# Mutating a nanobody against an HPt domain-containing protein

A tyrosine stands out on the helical surface considered here, the only aromatic residue in a site otherwise made of aliphatic, polar and charged side chains. It belongs to the target, an HPt domain-containing protein from Pseudoalteromonas, and the binder is a nanobody. All structures and binding effects below are computed predictions, not experimental findings.

Target sequence, possibly one domain of the protein: MFNPNTIQQLKDDVGVDVLTQLMQVFLTESTKLVEQLTAKSVQQSEIERLAHSLKSCARSYGADQLADIAADIENAAKSSPELAIIESKISLLSEVHKKTLNSLPKLN

Starting nanobody: EVQLVESGGGLVQPGGSLRLSCAASGFTLSSHWISWVRQAPGKGLEWIGTIADSGTLFYNPSLKSLVTISRDNSKNTLYLQMNSLRAEDTATYYCAAAASGGPFVGFRFLAYWGQGTTVTVSS

A model of the two together, with the target as the first chain:
């Protein structure tokens, strides 16, 4: 679930100890954003901003599948007012996020 | 357009404290992830910590007990409080941000840098 080239490049830049902290950064921030996006109380006016933040966070840490889902949500909120389309993309989010987090221990 | 300006550096005795400032212009600090980074003379860059756009704080584990990052949104200014300073904390201190405004993912992705402020810890 993580792009190995992105992870290795980050590891080369900052070392293992800082990389471990940055993976905790990813876990903490991505969980907050997914919880906000999947909450039934989410305001339609916030969906584009939240999806943009999730896309940026996920792409930066090499979680490309999660970033792709977030990008789809962002684009739907930006260019299409149809709530059903936005909701269908959000419905995939929790599963992809869970799979992404389950792969974290494999990064060393 | 986008500018970061560090200040507050100077000479301090071992055991002392110092608060550095990073004033931002051309963007709102609370919309961006901002990092503090330092470089000791003759050494490479070292990540100190990062504040997320949400306000969540992340620190280099080896420095966590020595530093505190805070933000004053009304002044569009970020702070680095340093305590119990040692000679090895002598460095130029920078605030920096990625062009994306996103998380810290390595020094090569930091596009906006301040000029730095120098801290010298000497007895």
């Amino acid at each position: 679930m993580f792009n190995p080239n992105t992870i290795q490049q980050l590891k080369d830049d900052v070392g293992v100890d800082v990389l471990t902290q940055l993976m905790q950064v990813f876990l903490t921030e991505s969980t907050k954003l997914v919880e906000q996006l999947t909450a039934k109380s989410v305001q339609q006016s916030e969906i584009e901003r939240l999806a943009h933040s999730l896309k940026s966070c996920a792409r930066s840490y090499g979680a490309d599948q999660l970033a792709d889902i977030a990008a789809d949500i962002e684009n739907a909120a930006k260019s299409s007012p149809e709530l059903a389309i936005i909701e269908s993309k959000i419905s995939l989010l929790s599963e992809v996020h869970k799979k992404t987090l389950n792969s974290l221990p494999k990064l060393n | 357009e986008v500018q970061l300006v560090e200040s507050g550096g100077g000479l301090v005795q071992p055991g002392g404290s110092l608060r550095l400032s990073c004033a931002a212009s051309g963007f709102t600090l609370s919309s961006h992830w901002i990092s503090w980074v330092r470089q000791a003379p003759g050494k490479g860059l070292e990540w100190i910590g990062t504040i997320a756009d949400s306000g969540t704080l992340f620190y280099n584990p080896s420095l966590k007990s020595l530093v505190t990052i805070s933000r004053d949104n009304s002044k569009n200014t970020l702070y680095l409080q340093m305590n119990s300073l040692r000679a090895e904390d002598t460095a130029t201190y920078y605030c920096a941000a990625a062009a994306s405004g996103g998380p810290f993912v390595g020094f090569r992705f930091l596009a906006y840098w301040g000029q730095g402020t120098t801290v010298t810890v000497s007895s």

In the starting model, the nanobody's CDR3 loop gathers Pro103, Phe104 and Val105 around that tyrosine, target Tyr61. Binder Trp33, Trp47 and Phe58 cover a hydrophobic stretch that includes target Val18, Leu22 and Val25. Each round mutates the incumbent, the best design so far, and is judged against it.

## Round 1: P103A/G106D

Both mutations fall in CDR3, where Pro103 rests against target Cys57 and Tyr61, and Gly106 grazes target Leu10 and Asp13. The pair underperforms in silico and is dropped. The variant cannot be placed reliably on the target. Losing the proline ring or bringing an acid near target Asp13 could each be responsible.

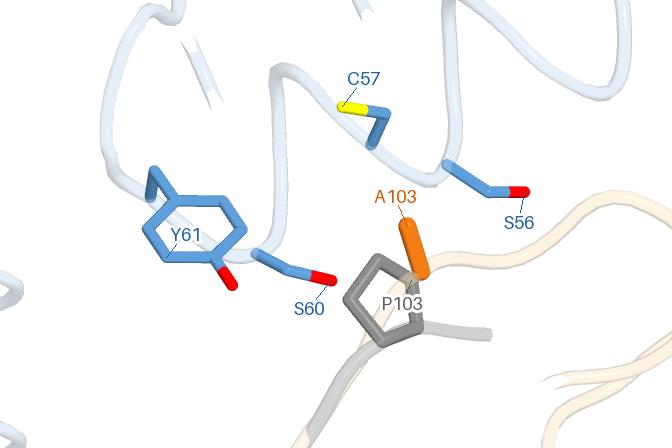
P103A beside target Ser56, Cys57, Ser60 and Tyr61, with the old side chain gray, the new one orange and target residues blue. Dashes in these pictures mark polar contacts in a single prediction; the text goes by what most predictions agree on, which may be fewer bonds.

## Round 2: A98D

Ala98, near the start of CDR3, has no stable contact with the target and becomes aspartate. The mutation is predicted to improve binding, and this variant becomes the incumbent. Asp98 also stays off the target, but binder Ser54 gains a hydrogen bond to target Glu29, while binder Pro103 and Val105 settle against target Ser60 and Leu10, respectively. The benefit is probably indirect, perhaps through loop positioning.

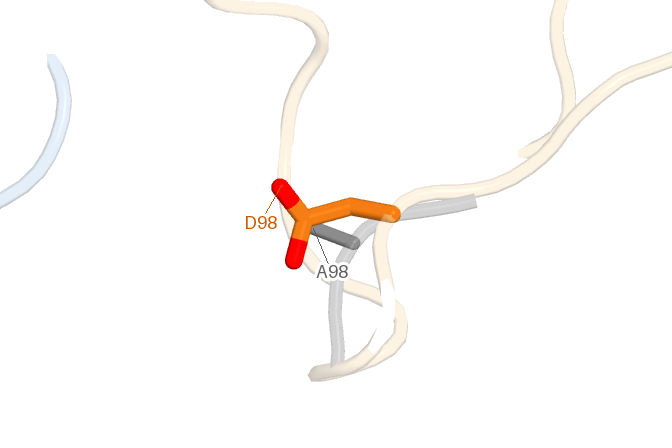
A98D, with no target residue close enough to draw.

## Round 3: S100E

Glutamate replaces Ser100, another CDR3 residue without a lasting target contact. The variant comes out behind in the prediction and is set aside. Glu100 finds no partner either, so the contacts do not explain the loss.

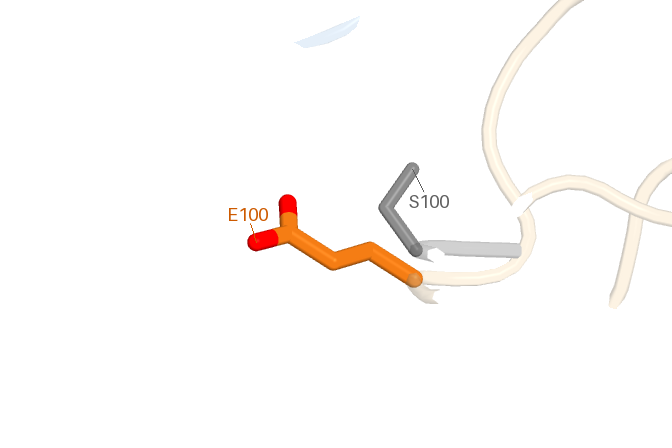
S100E, with no target residue within drawing range.

## Round 4: S100E/V105P

The same glutamate is now combined with proline in place of CDR3 Val105, which lies against target Leu10 and Ser60. The prediction is about level, and the incumbent stays. Glu100 brushes target His52 and Ser56, Pro105 only skims valine's former partners, and binder Phe107 meets target Asp13. Binder Ser54 and Thr56 lose their hydrogen bonds to the target, so gains and losses may cancel.

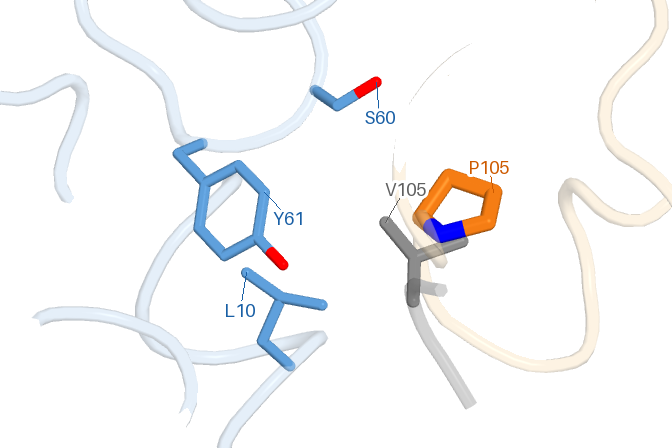
V105P with target Leu10, Ser60 and Tyr61.

## Round 5: G106K/R108E

In the incumbent's CDR3, Gly106 lightly touches target Val14 and Arg108 forms a salt bridge with target Asp13. Changing them to lysine and glutamate is predicted to impair binding severely, and neither is kept. No dependable pose emerges. Turning an attractive charge pair into a repulsive one is a plausible cause, although the bulk of the lysine could also contribute.

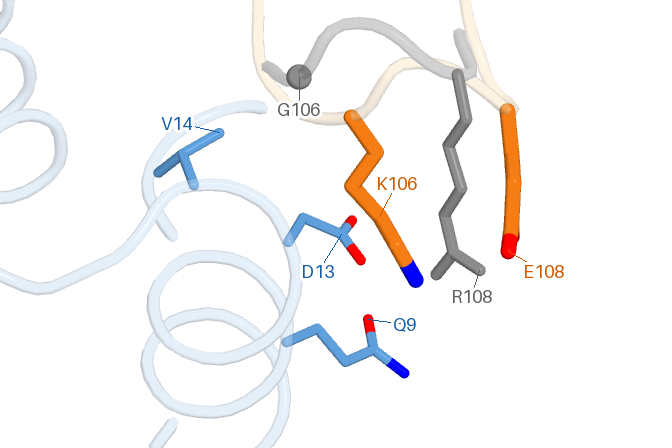
G106K/R108E with target Gln9, Asp13 and Val14.

## Round 6: I34M

Ile34 in CDR1, which makes no consistent target contact, becomes methionine. The incumbent outperforms this variant in silico and remains. Met34 does not engage the target either, leaving no explanation in the contacts. Exchanging a branched side chain for a flexible one might disturb the nanobody's own packing.

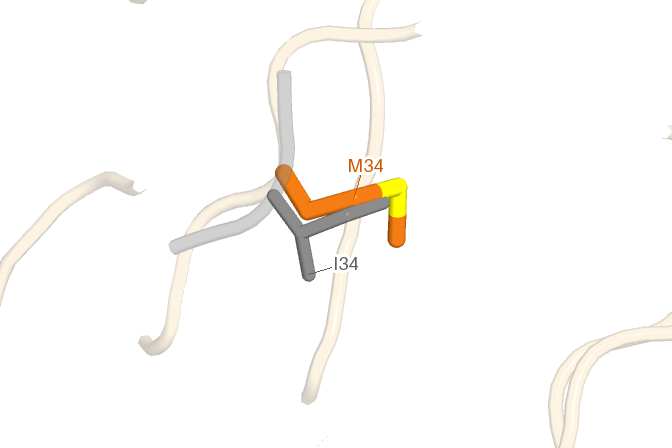
I34M, with no target residue near enough to show.

## Round 7: V105P

Proline alone now replaces binder Val105, the neighbor of target Leu10 and Ser60. Predicted binding is essentially unchanged, and valine stays. Pro105 touches both residues only lightly, and the nanobody shifts. Binder Asp53 gains a salt bridge to target Lys32, and binder Asn60 and Pro103 reach target Val18 and Glu29, respectively. As in round 4, binder Ser54 and Thr56 lose their hydrogen bonds, suggesting an even trade.

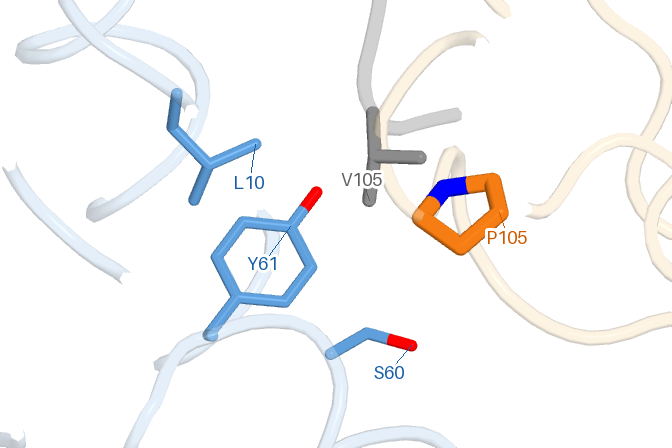
V105P alongside target Leu10, Ser60 and Tyr61.

## Round 8: W33H

Trp33 in CDR1 lies across target Val25 and Glu29. With histidine in its place, the design underperforms in silico and is discarded. His33 retains just a glancing contact with target Glu29. Binder Ser54 and Thr56 lose their hydrogen bonds to that glutamate, and binder Pro103 leaves target Ser60. The smaller, more polar ring probably cannot cover the valine or support the neighboring contacts.

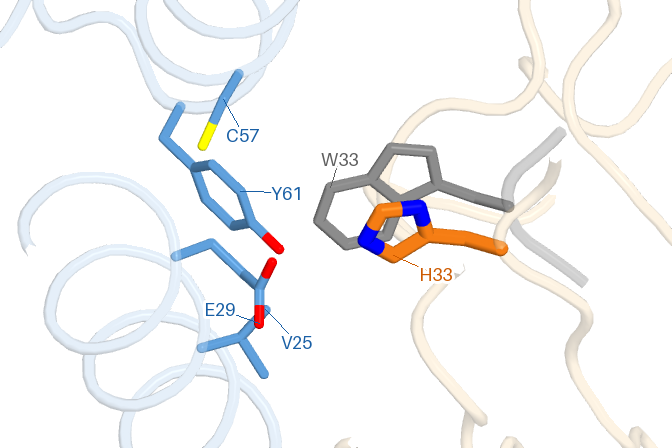
W33H with target Val25, Glu29, Cys57 and Tyr61.

## Round 9: S54N

Asparagine replaces CDR2 Ser54, which hydrogen-bonds to target Glu29. This is predicted to impair binding, so serine is retained. Asn54 has no stable partner, and binder Thr56 loses its bonds to target Glu29 and Lys32. Binder Phe107 gains contact with target Val14, and binder Asp53 no longer sits near the like charge of target Glu29, but these apparently fail to compensate. The longer amide may fit poorly where a short hydroxyl served.

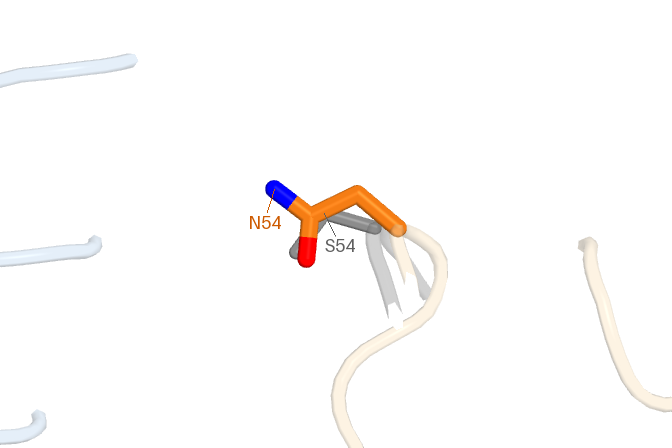
S54N, with the old binder laid onto the new pose and no target residue close enough to draw.

## Round 10: G106M

Binder Gly106, in faint contact with target Val14, receives a methionine side chain. In the prediction the variant comes out behind, and glycine stays. Met106 does nestle against target Leu10, but the pose moves. Binder Trp47 trades target Gln21 for Val14, binder Phe58 gains target Leu22, and binder Trp33 loses target Glu29. Making room for the new side chain seems to cost more than its hydrophobic contact returns.

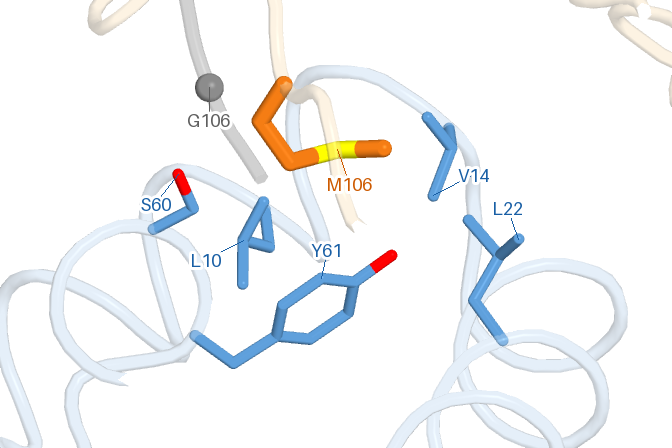
G106M, with the old binder laid onto the new pose, among target Leu10, Val14, Leu22, Ser60 and Tyr61.

## Round 11: S100E/F107L

Neither Ser100 nor Phe107 in CDR3 holds a steady target contact in the incumbent. Mutated to glutamate and leucine, they give a design that outperforms it in silico, and both are carried forward. The new residues also stay off the target. Binder Thr56 now presses against target Glu29 and binder Pro103 reaches target Ser56, while binder Pro61 leaves target Gln21. Since S100E alone fell behind, the gain likely depends on F107L, by itself or together with the glutamate, perhaps through a reshaped loop.

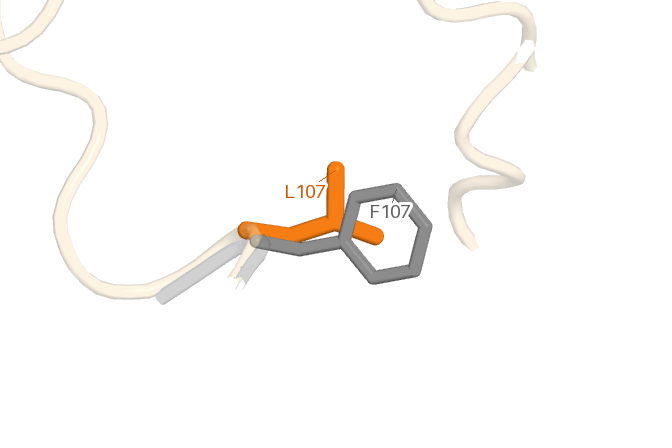
F107L, with no target residue within drawing range.

## Round 12: W33Y/F58W

Two aromatic residues change: CDR1 Trp33, over target Val25 and Glu29, and CDR2 Phe58, over target Leu22 and Val25. The pair comes out far behind in the prediction and is rejected. There is no trustworthy pose to inspect. Shrinking one ring while enlarging the other may spoil their shared fit around target Val25, but neither mutation can be singled out.

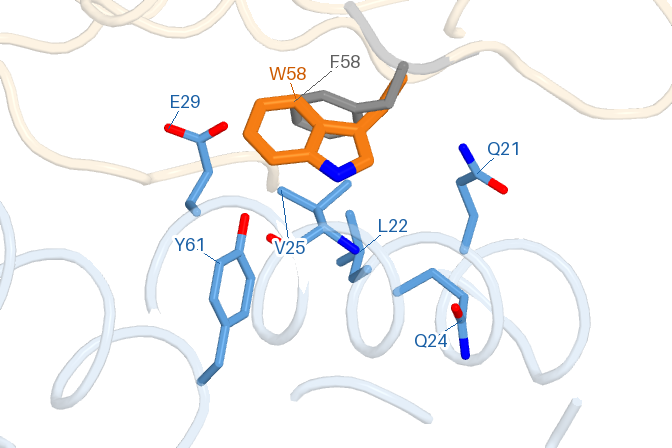
F58W, laid onto the earlier design's pose, with target Gln21, Leu22, Gln24, Val25, Glu29 and Tyr61.

## Round 13: F104Y

CDR3 Phe104 makes a backbone hydrogen bond to target Tyr61, and tyrosine adds a single hydroxyl to its ring. That addition is predicted to impair binding greatly, so the incumbent stands. The model finds no convincing placement. Tyrosine could make the same backbone bond, which points to the side chain: its hydroxyl may be buried without a partner near the hydrophobic target residues Val14, Val18 and Leu22.

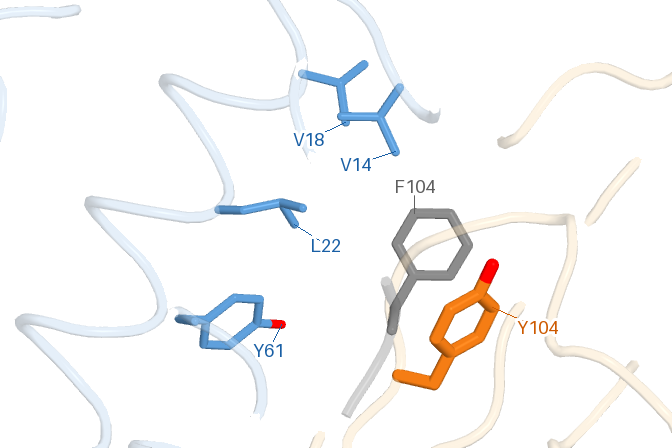
F104Y, laid onto the earlier design's pose, with target Val14, Val18, Leu22 and Tyr61.

## Round 14: G106R

Arginine takes the place of binder Gly106, which just reaches target Val14. The variant underperforms in silico by a wide margin and is dropped. Although target Asp13 offers an opposite charge nearby, no reliable complex is predicted. Acidic, basic and hydrophobic replacements have all appeared in losing designs, suggesting that this position needs glycine's small size or backbone freedom.

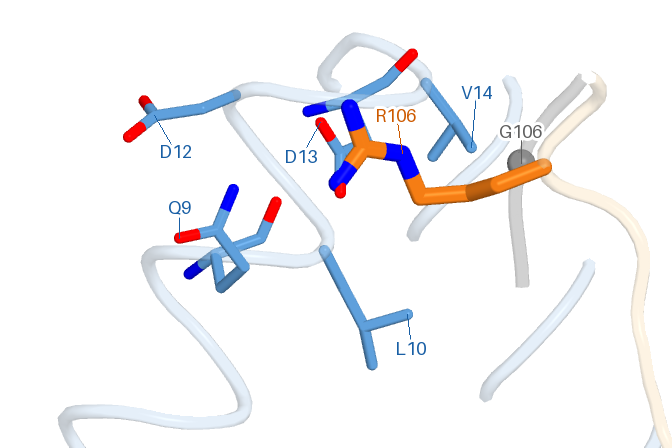
G106R, laid onto the earlier design's pose, with target Gln9, Leu10, Asp12, Asp13 and Val14.

## Round 15: Y59F/P103N

CDR2 Tyr59 grazes target Gln21, while CDR3 Pro103 sits against target Ser56, Cys57, Ser60 and Tyr61. With phenylalanine and asparagine there, the design comes out far behind in the prediction and is not kept. Its pose is uncertain. The proline's broader contact makes its loss the likelier cause, though this round cannot separate the two mutations.

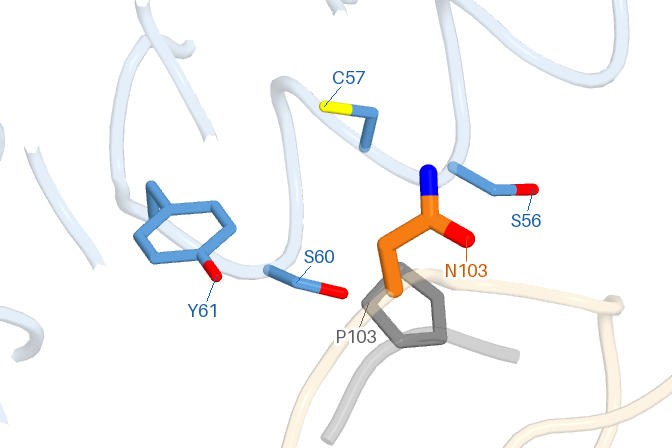
P103N with target Ser56, Cys57, Ser60 and Tyr61.

## Round 16: Y59W

Binder Tyr59, with its light touch on target Gln21, becomes tryptophan. The variant comes out ahead in the prediction and takes over as incumbent. Trp59 makes a backbone hydrogen bond to that glutamine. The larger ring may help indirectly, by settling this part of CDR2 where the bond can form.

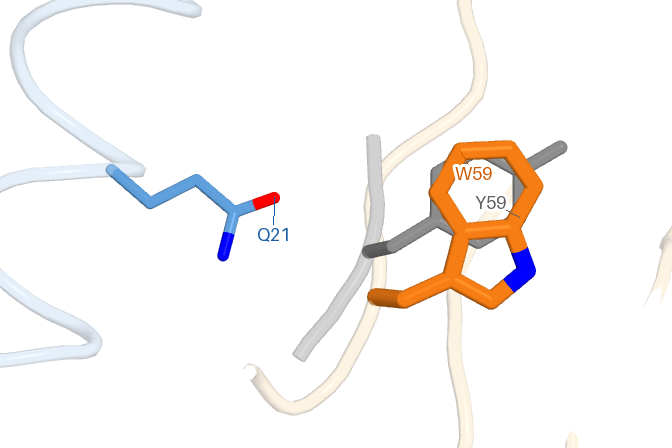
Y59W beside target Gln21.

## Round 17: P103S

Serine replaces binder Pro103, still seated against target Ser56, Cys57, Ser60 and Tyr61. The mutation is predicted to impair binding sharply, and proline is retained. No credible pose results. This single change shows that losing the proline can be enough to cause harm. Its ring probably supplies both nonpolar packing and backbone rigidity, which alanine, asparagine and serine would all fail to match.

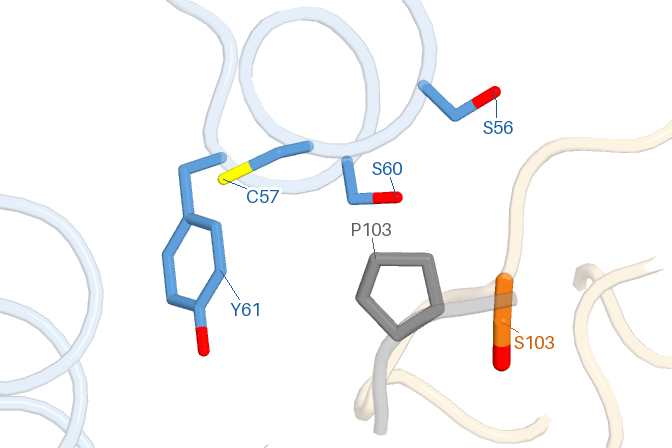
P103S with target Ser56, Cys57, Ser60 and Tyr61.

## The final design: Y59W/A98D/S100E/F107L

The best design overall is the incumbent from round 16. It far outperforms the starting nanobody in silico, and its interface is predicted with moderate confidence.

Final nanobody: EVQLVESGGGLVQPGGSLRLSCAASGFTLSSHWISWVRQAPGKGLEWIGTIADSGTLFWNPSLKSLVTISRDNSKNTLYLQMNSLRAEDTATYYCAADAEGGPFVGLRFLAYWGQGTTVTVSS

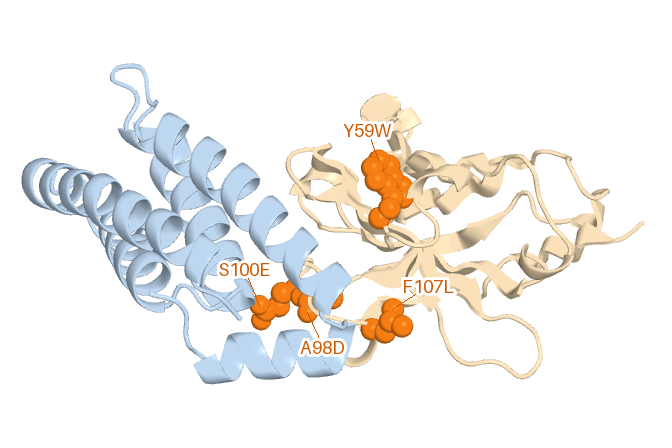
The whole final complex, with the target pale blue, the binder pale orange and the side chains of Y59W/A98D/S100E/F107L as orange spheres.

## What this target wants from a binder

The predictions favor a CDR3 that presents a rigid Pro103 and a nonpolar Phe104 around target Tyr61, with glycine at binder position 106. Binder Arg108 supplies a positive charge opposite target Asp13, though it was never mutated alone. Binder position 105 is more tolerant, accepting valine or proline about equally.

Along target Val18, Leu22 and Val25, the favored surface is aromatic, formed by binder Trp33, Trp47 and Phe58. The short hydroxyl side chains of binder Ser54 and Thr56 suit target Glu29, with the threonine also reaching target Lys32. Tryptophan is preferred to tyrosine at binder position 59, beside target Gln21. Binder Asp98 and the Glu100/Leu107 pair are favored without steady target contacts, so residues that may shape the loop deserve attention too.

The predictions argue against replacing the binder's Pro103, adding a hydroxyl to its Phe104, giving its Gly106 a bulky side chain, shrinking its Trp33 or lengthening its Ser54. Reversing the charge that faces target Asp13 is probably best avoided as well.